# Reading a nanobody interface with a spore coat protein

The target is a spore coat protein from Nitrospirillum amazonense, and the binder is a nanobody (VHH).

Target sequence: MTRRPLPQRRRTRGWRTWLPTALLLALALLLIPHRAQAQCTVSVTTLNYGTYIPFRAFPTNSTGGVTVDCTAALPAGYTVTLSSGNSGSYSSRRMLYGGYNLNYQLFTDSLRSNIWGDGSGSTRTVVGDCLSPCHTVHPIYGSMPAGQIVQPGAYSDTITVTVIY

Starting nanobody: EVKLVESGGGLVQPGGSLRLSCAASGSLSSFNIVGWYRQTPGKQRDLVADITSDGSINYGDSVKGRFTISRDNTKNTVYLQMNSLKPEDTAVYYCYGGKGRRPNYWGQGTQVTVSS

Structure prediction before any mutation:
């Protein structure tokens, strides 16, 4: 279950009395502020590039999806960020197989010009709206550069997807 | 707490120009990315322009060549120069900023109306 950051907890202590403790506890519980929270979940389609062919003259592209489901409207919308993966670098994402690397990248746009990250460096994020409860799919555009010399094997990486609202 | 406040919206004729400003109450230089989105009623927000801390600029396709984004960290202000305005540019324009682990700072919006 994904939550908006709701940072404020106000302490209220507006009563001083010598009345019976049981009555005061019941009244105090009624006075505790409740925060309404919209609940958003995220689900992701695995990006499968298929077989990488090293002698191919052009990149291997794939498209996945990030689905945002929220149970209520979000007045300020939401932002979706991706982590850099195992490499720790947005500019040089790599899939791993044993000790071998296969370079790849994730983009916000179909022209694959804007790296999807957390807004640091030259990366971008994805923004969405929930004007009512919403179910929204955001495409992830993936690419593996051509001409990589790699060991045969099953390459993978893990990306953390965060929805902030 | 950093707040983003837009100004410069209003009514303008087609072909006209407006300059939007977004003032940050704190340090603008701490933002990883700042920019502008726009929204018409009932629709998703559309990217207008953004600029990253390292100076990389991106424009929405419908505004390329007509709009220019800039940031002035010493004045804590982001600017959007809008030229050759069209009726299709009518929207609420939101200033946006992301910093650190909190990429979700929005202004309250300013209305731009392009009408003959």
């Amino acid at each position: 279950m994904t939550r908006r950051p709701l940072p404020q907890r106000r302490r209220t202590r507006g009563w001083r009395t010598w009345l019976p403790t049981a009555l005061l506890l019941a009244l105090a519980l009624l006075l505790i502020p409740h925060r309404a929270q919209a609940q958003c979940t995220v689900s992701v389609t695995t990006l499968n590039y298929g077989t990488y062919i090293p002698f191919r003259a052009f990149p291997t592209n794939s498209t996945g999806g990030v689905t945002v489901d929220c149970t209520a409207a979000l007045p300020a919308g939401y932002t979706v960020t991706l982590s850099s993966g195992n490499s720790g670098s947005y500019s040089s994402r790599r899939m791993l197989y044993g000790g071998y690397n296969l370079n790849y990248q994730l983009f916000t746009d179909s022209l694959r010009s804007n790296i999807w990250g957390d807004g640091s460096g030259s990366t971008r994020t994805v923004v969405g709206d929930c004007l009512s409860p919403c179910h929204t799919v955001h495409p992830i555009y993936g690419s593996m550069p051509a001409g990589q010399i790699v060991q045969p094997g099953a390459y993978s990486d893990t990306i953390t997807v965060t929805v902030i609202y | 707490e950093v707040k983003l406040v837009e100004s410069g919206g209003g009514l303008v004729q087609p072909g006209g120009s407006l300059r939007l400003s977004c003032a940050a109450s704190g340090s603008l230089s701490s933002f990883n990315i700042v920019g502008w989105y726009r929204q018409t009623p009932g629709k998703q927000r559309d990217l207008v322009a953004d600029i990253t801390s390292d100076g990389s600029i991106n424009y929405g396709d419908s505004v390329k060549g007509r709009f220019t984004i800039s940031r002035d960290n010493t004045k804590n202000t982001v600017y959007l120069q809008m030229n050759s305005l069209k009726p299709e540019d009518t929207a609420v324009y939101y200033c946006y900023g992301g910093k650190g682990r909190r990429p979700n700072y929005w202004g309250q919006g300013t209305q731009v109306t392009v009408s003959s």

The site spans strands and loops. At the outset, the binder's CDR1 and CDR2 face the target loop carrying Ser120, Ser122 and Arg124, its framework meets target Val127 and Asp129, and its CDR3 reaches target Ile164. Numbering is sequential along each chain and follows no antibody scheme.

Every structure and binding outcome here is computed, not measured. Each variant adds one mutation to the template, the best design so far, and is compared with it.

## CDR2 and the target loop

Binder Thr52 in CDR2 rests against target Ser122. Does T52Y damage the predicted interface?

Prediction: Yes, binding likely suffers greatly. The variant has no reliable docked arrangement, so its contacts cannot be read. A tyrosine ring may be too large this close to the target loop. The template stays.

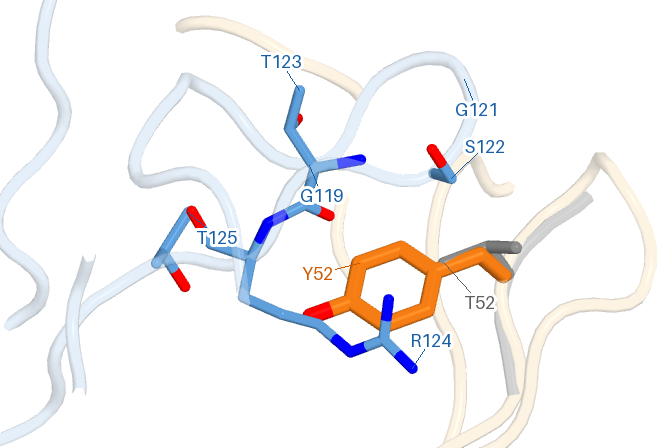
T52Y laid onto the template's pose near target Ser122 and Arg124, with the old side chain gray, the new one orange and target residues blue. Throughout, dashed lines are the polar contacts of just the one model drawn; the text counts only contacts that most of the models share.

Binder Ser56 in CDR2 makes a backbone hydrogen bond to target Arg124. What is the expected effect of S56D?

Prediction: It is expected to enhance binding greatly. Asp56 keeps the backbone bond and adds a salt bridge to Arg124, while binder Pro103 gains contact with target Thr79. A second carboxylate, alongside binder Asp50, probably suits the positively charged arginine. S56D joins the template.

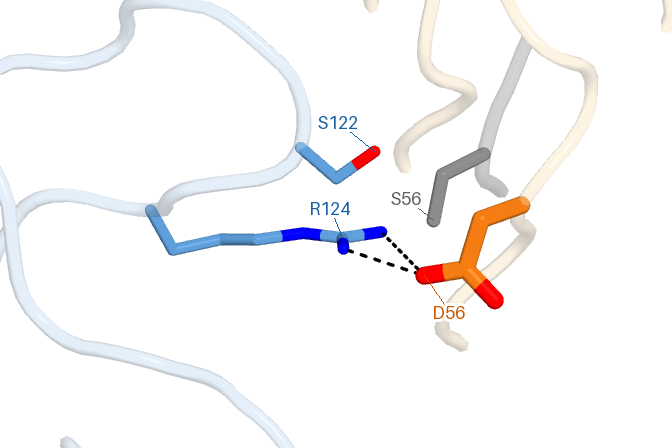
S56D beside target Ser122 and Arg124.

## CDR3 and the target strands

Binder Gly98 in CDR3 has no consistent contact with the target. Is it true that the G98F variant is predicted to bind more poorly than the template?

Prediction: No, it likely binds more strongly. Phe98 lies against target Thr79, Thr125 and Ile164, whose methyl groups offer the ring a nonpolar surface. Burying that surface probably outweighs the hydrogen bonds lost from binder Gln39 and Arg45. CDR1 also shifts its contact from target Ser120 to Gly119. G98F is carried forward.

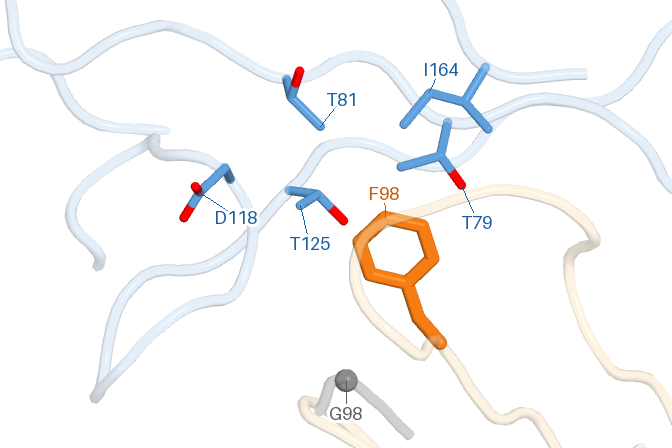
G98F with target Thr79, Thr125 and Ile164.

Binder Phe98 now covers target Thr79, Thr125 and Ile164. Would the F98T variant be expected to bind less well?

Prediction: Yes, far less well. Thr98 only grazes target Gly119, and binder Asp54, Asn58 and Tyr96 each lose a contact. Threonine seems too short to cover the patch that the ring reaches. Phe98 stays.

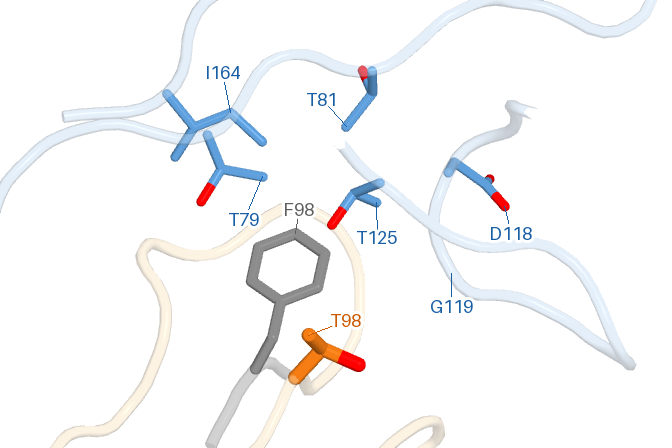
F98T among target Thr79, Gly119, Thr125 and Ile164.

## The polar face of CDR2

Binder Asp56 touches target Ser122 and holds target Arg124 through a backbone hydrogen bond and a salt bridge. Is D56F deleterious to predicted binding?

Prediction: Yes, it is likely deleterious. Phe56 preserves the Ser122 contact and the backbone bond, but a neutral ring cannot form the salt bridge. Losing the charge pair is the probable cost, and Asp56 is retained.

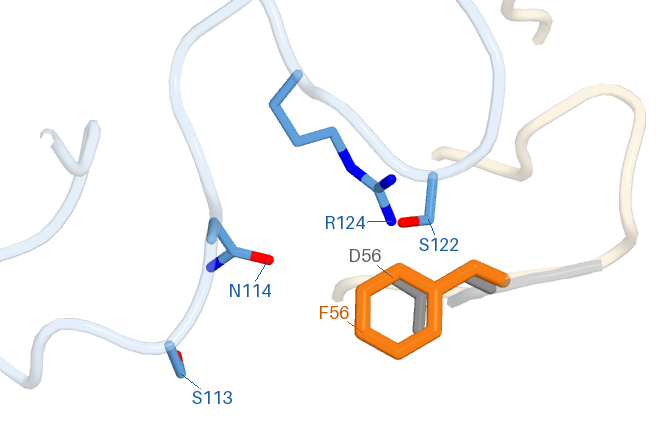
D56F near target Ser122 and Arg124.

In the current template, binder Thr52 sits against target Ser122 and Arg124. Can the T52S variant be expected to out-bind it?

Prediction: No, it likely falls short. Ser52 still meets Ser122 but no longer reaches Arg124, and binder Asn58 stops nestling against target Asn114. Threonine's methyl group apparently fills a small space that serine leaves open. The template is unchanged.

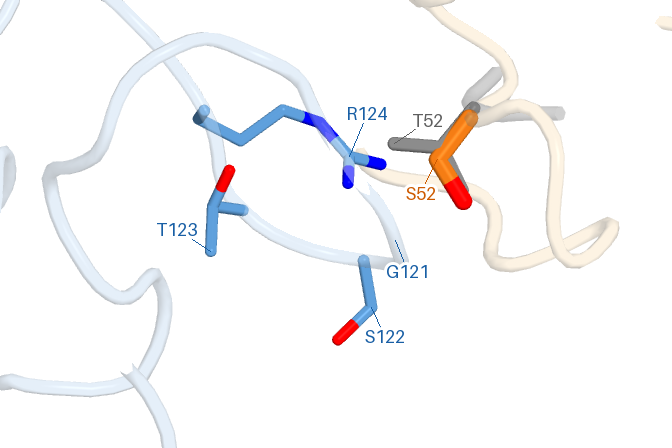
T52S next to target Ser122 and Arg124.

Binder Asp54 in CDR2 touches target Gly121 and hydrogen-bonds to the backbone of target Ser122. Does D54L harm the modelled interface?

Prediction: Yes, binding likely suffers. Leu54 keeps the Gly121 contact, but its side chain cannot accept a hydrogen bond. Nearby, binder Asp56 gains a hydrogen bond to Ser122 and loses its salt bridge to target Arg124. Asp54 may therefore help position its neighbor, and it stays.

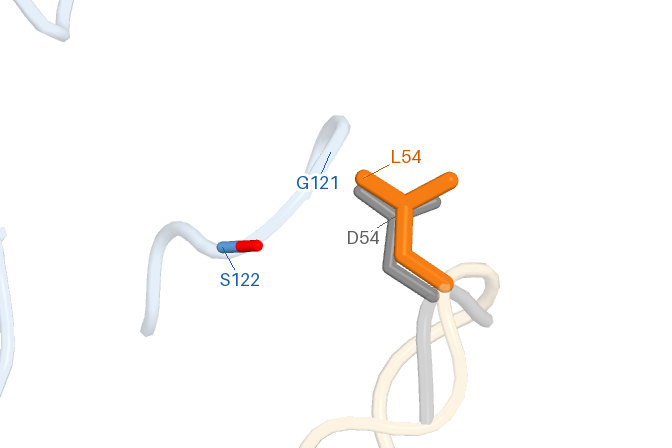
D54L beside target Gly121 and Ser122.

Binder Asp56 has its contact with target Ser122 and its backbone bond and salt bridge to target Arg124. What is D56Y expected to do to binding?

Prediction: It is expected to diminish binding. Like phenylalanine, tyrosine keeps the Ser122 contact and the backbone bond but gives up the salt bridge. A hydroxyl appears to be no substitute for a negative charge, and the mutation is dropped.

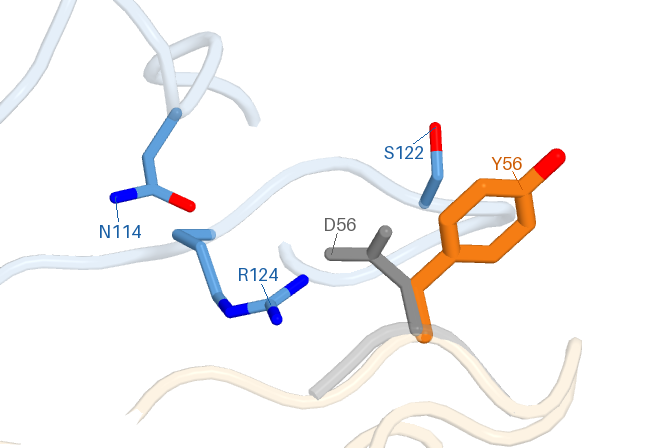
D56Y with target Asn114, Ser122 and Arg124.

Binder Asn58 in CDR2 lies against target Asn114 and hydrogen-bonds to it. Is it true that N58V weakens predicted binding?

Prediction: Yes, the modelled loss is large. Val58 leaves Asn114 and leans on target Arg124. The missing hydrogen bond may contribute, as may the fit of a stiff, branched side chain among polar neighbors. The template stays.

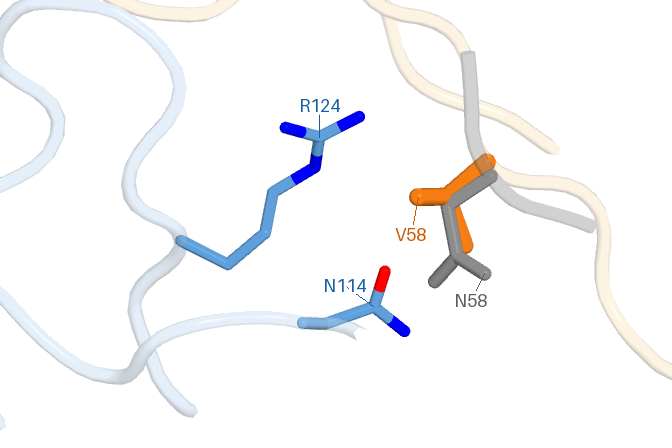
N58V near target Asn114 and Arg124.

Binder Asn58 still touches and hydrogen-bonds to target Asn114. Would the N58H variant be expected to bind less well than the template?

Prediction: Yes, much less well. His58 retains both interactions with Asn114, so the contacts do not explain the drop. A rigid ring may fit awkwardly even when it can make the hydrogen bond. N58H is set aside.

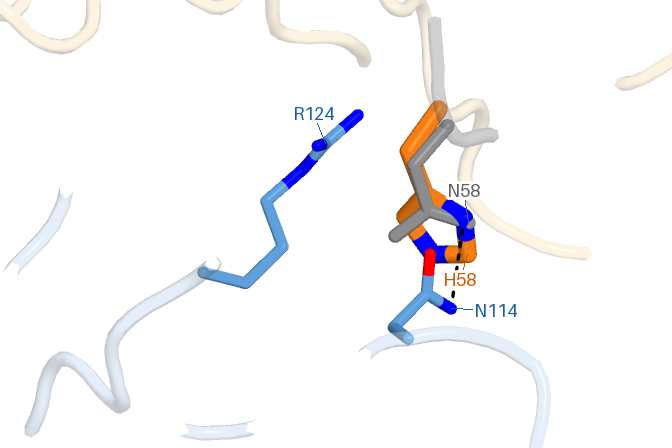
N58H alongside target Asn114 and Arg124.

## Across CDR3 and CDR2

Binder Tyr96, at the base of CDR3, hydrogen-bonds to target Thr79 and rests on target Val127. Is Y96S deleterious to modelled binding?

Prediction: No, it is likely about neutral. Ser96 makes no lasting contact, but binder Pro103 gains contacts with target Ile164 and Tyr165, which may compensate. With no clear gain, the template keeps Tyr96.

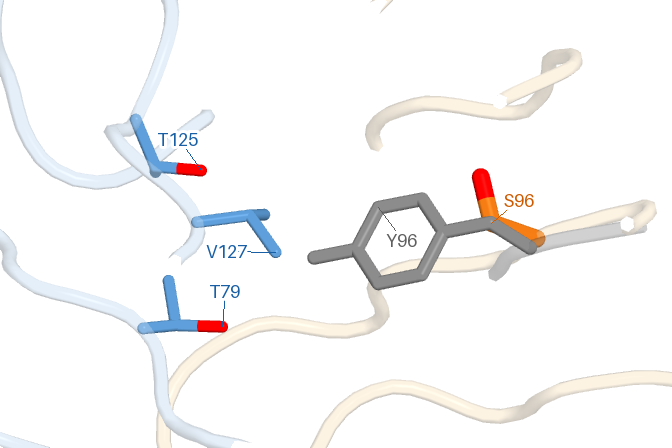
Y96S with target Thr79, Thr125 and Val127.

Binder Asn58 pairs with target Asn114 through close contact and a hydrogen bond. Can the N58Y variant out-bind the template in the model?

Prediction: No, it is expected to fall far short. Tyr58 touches Asn114 without hydrogen-bonding to it. Together with the histidine result, this suggests that rings suit the position poorly. The mutation is not kept.

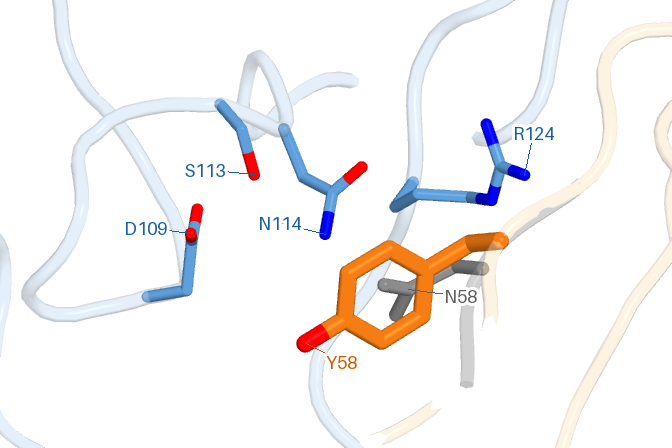
N58Y near target Ser113, Asn114 and Arg124.

Binder Thr52 contacts target Ser122 and Arg124 in a template that now carries S56D and G98F. Does T52Y damage the predicted interface in this setting?

Prediction: Yes, binding likely suffers greatly again, and no dependable pose emerges. Since the smaller serine also loses ground, the space probably fits something close to threonine's size. Thr52 stays.

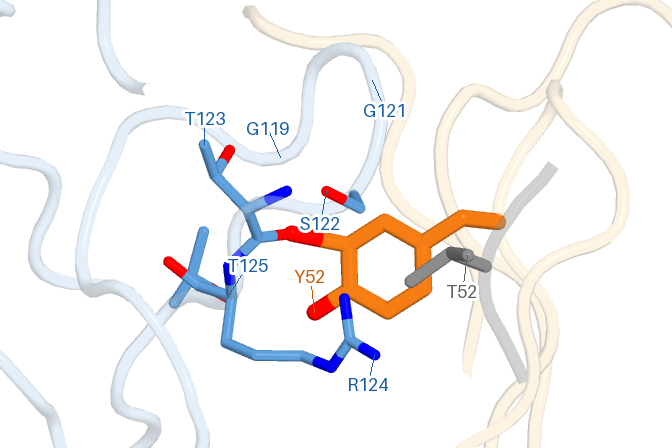
T52Y beside the target stretch from Gly121 to Thr125.

Binder Asp50 in CDR2 lies against target Arg124 and forms a salt bridge with it. What effect is expected from D50N?

Prediction: It is expected to diminish binding sharply. The variant cannot be placed on the target with confidence. Asparagine has nearly the shape of aspartate but no charge, which points to the salt bridge as an anchor for the interface. Asp50 is kept.

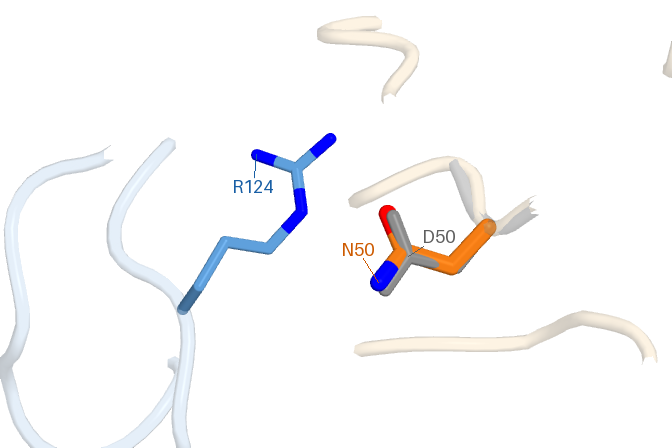
D50N laid onto the template's pose, with target Arg124.

Binder Asn58 makes its close contact and hydrogen bond with target Asn114. Is it true that the N58S variant is modelled to bind more poorly?

Prediction: No, it likely binds more strongly. Ser58 keeps the hydrogen bond with less bulk. In CDR3, binder Pro103 gains contact with target Tyr165, and binder Asn104 bonds to the backbone of target Tyr78. The smaller side chain may let the whole nanobody settle better. N58S enters the template.

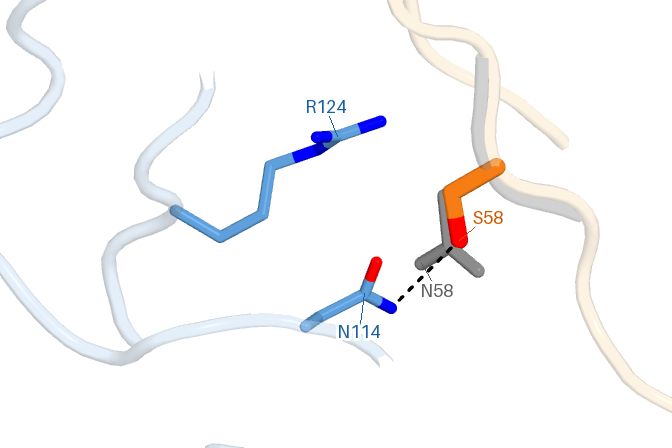
N58S with target Asn114 and Arg124.

## The CDR3 tip and the CDR2 flank

Binder Arg102 in CDR3 only brushes target Ile164. Would the R102V variant be predicted to bind less well?

Prediction: Yes, less well. Val102 makes firmer contact with Ile164, but binder Asn104 loses its hydrogen bonds to the backbone of target Ala76 and Tyr78. The branched valine may reshape CDR3, costing more than the new contact returns. Arg102 stays.

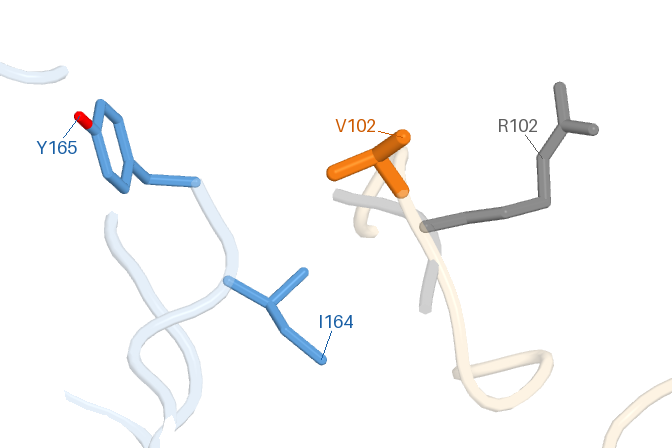
R102V near target Ile164 and Tyr165.

Binder Ser58 hydrogen-bonds to target Asn114. Is S58R deleterious to predicted binding?

Prediction: No, it is likely about neutral. Arg58 gives up the bond and lies along target Arg124, bringing like charges close. The contacts do not readily explain the tie, though a flexible chain may find room where rings and valine cannot. Neither small size nor the Asn114 bond seems strictly required. The template keeps Ser58.

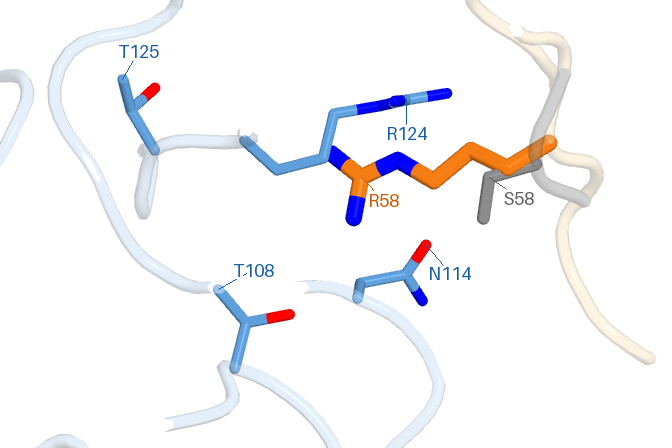
S58R among target Asn114, Arg124 and Thr125.

Binder Ile57 in CDR2 has only glancing contact with target Arg124. Can the I57V variant be expected to out-bind the template?

Prediction: No, it likely ties. Val57 is just as marginal to Arg124, so trimming one carbon probably changes little at the interface. Ile57 is retained.

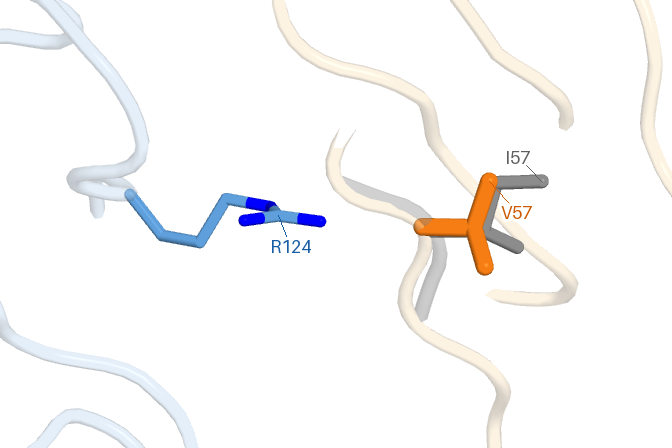
I57V near target Arg124.

## The whole interface

The best design carries S56D, G98F and N58S. It is predicted to bind far better than the starting nanobody, and its interface is modelled with confidence.

Final nanobody: EVKLVESGGGLVQPGGSLRLSCAASGSLSSFNIVGWYRQTPGKQRDLVADITSDGDISYGDSVKGRFTISRDNTKNTVYLQMNSLKPEDTAVYYCYGFKGRRPNYWGQGTQVTVSS

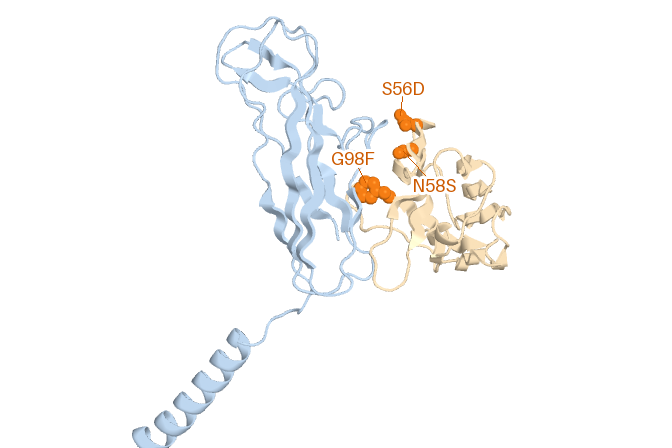
The final complex, with the target pale blue, the binder pale orange and the side chains that differ from the start shown as orange spheres.

## What this target wants from a binder

The predictions favor negative charge around target Arg124, supplied by aspartates at binder positions 50 and 56. They also favor threonine at binder position 52, fitted against target Ser122 and Arg124, and aspartate over leucine at position 54, beside target Gly121. At binder position 58, serine offers a compact hydrogen bond to target Asn114, although arginine fares about as well.

In CDR3, the predictions favor a large nonpolar side chain, here phenylalanine, at position 98 to cover target Thr79, Thr125 and Ile164. Preserving the hydrogen bonds from binder Asn104 to the backbone of target Ala76 and Tyr78 also appears useful. Binder positions 57 and 96 tolerate the mutations tried. Framework contacts with target Val127 and Asp129 persist in the final design, but no variant mutates those framework residues.

The changes to avoid, by these predictions, are removing the binder's charge at 50 or 56, placing tyrosine or serine at 52, putting a ring or valine at 58, shrinking the side chain at 98, and introducing valine at 102.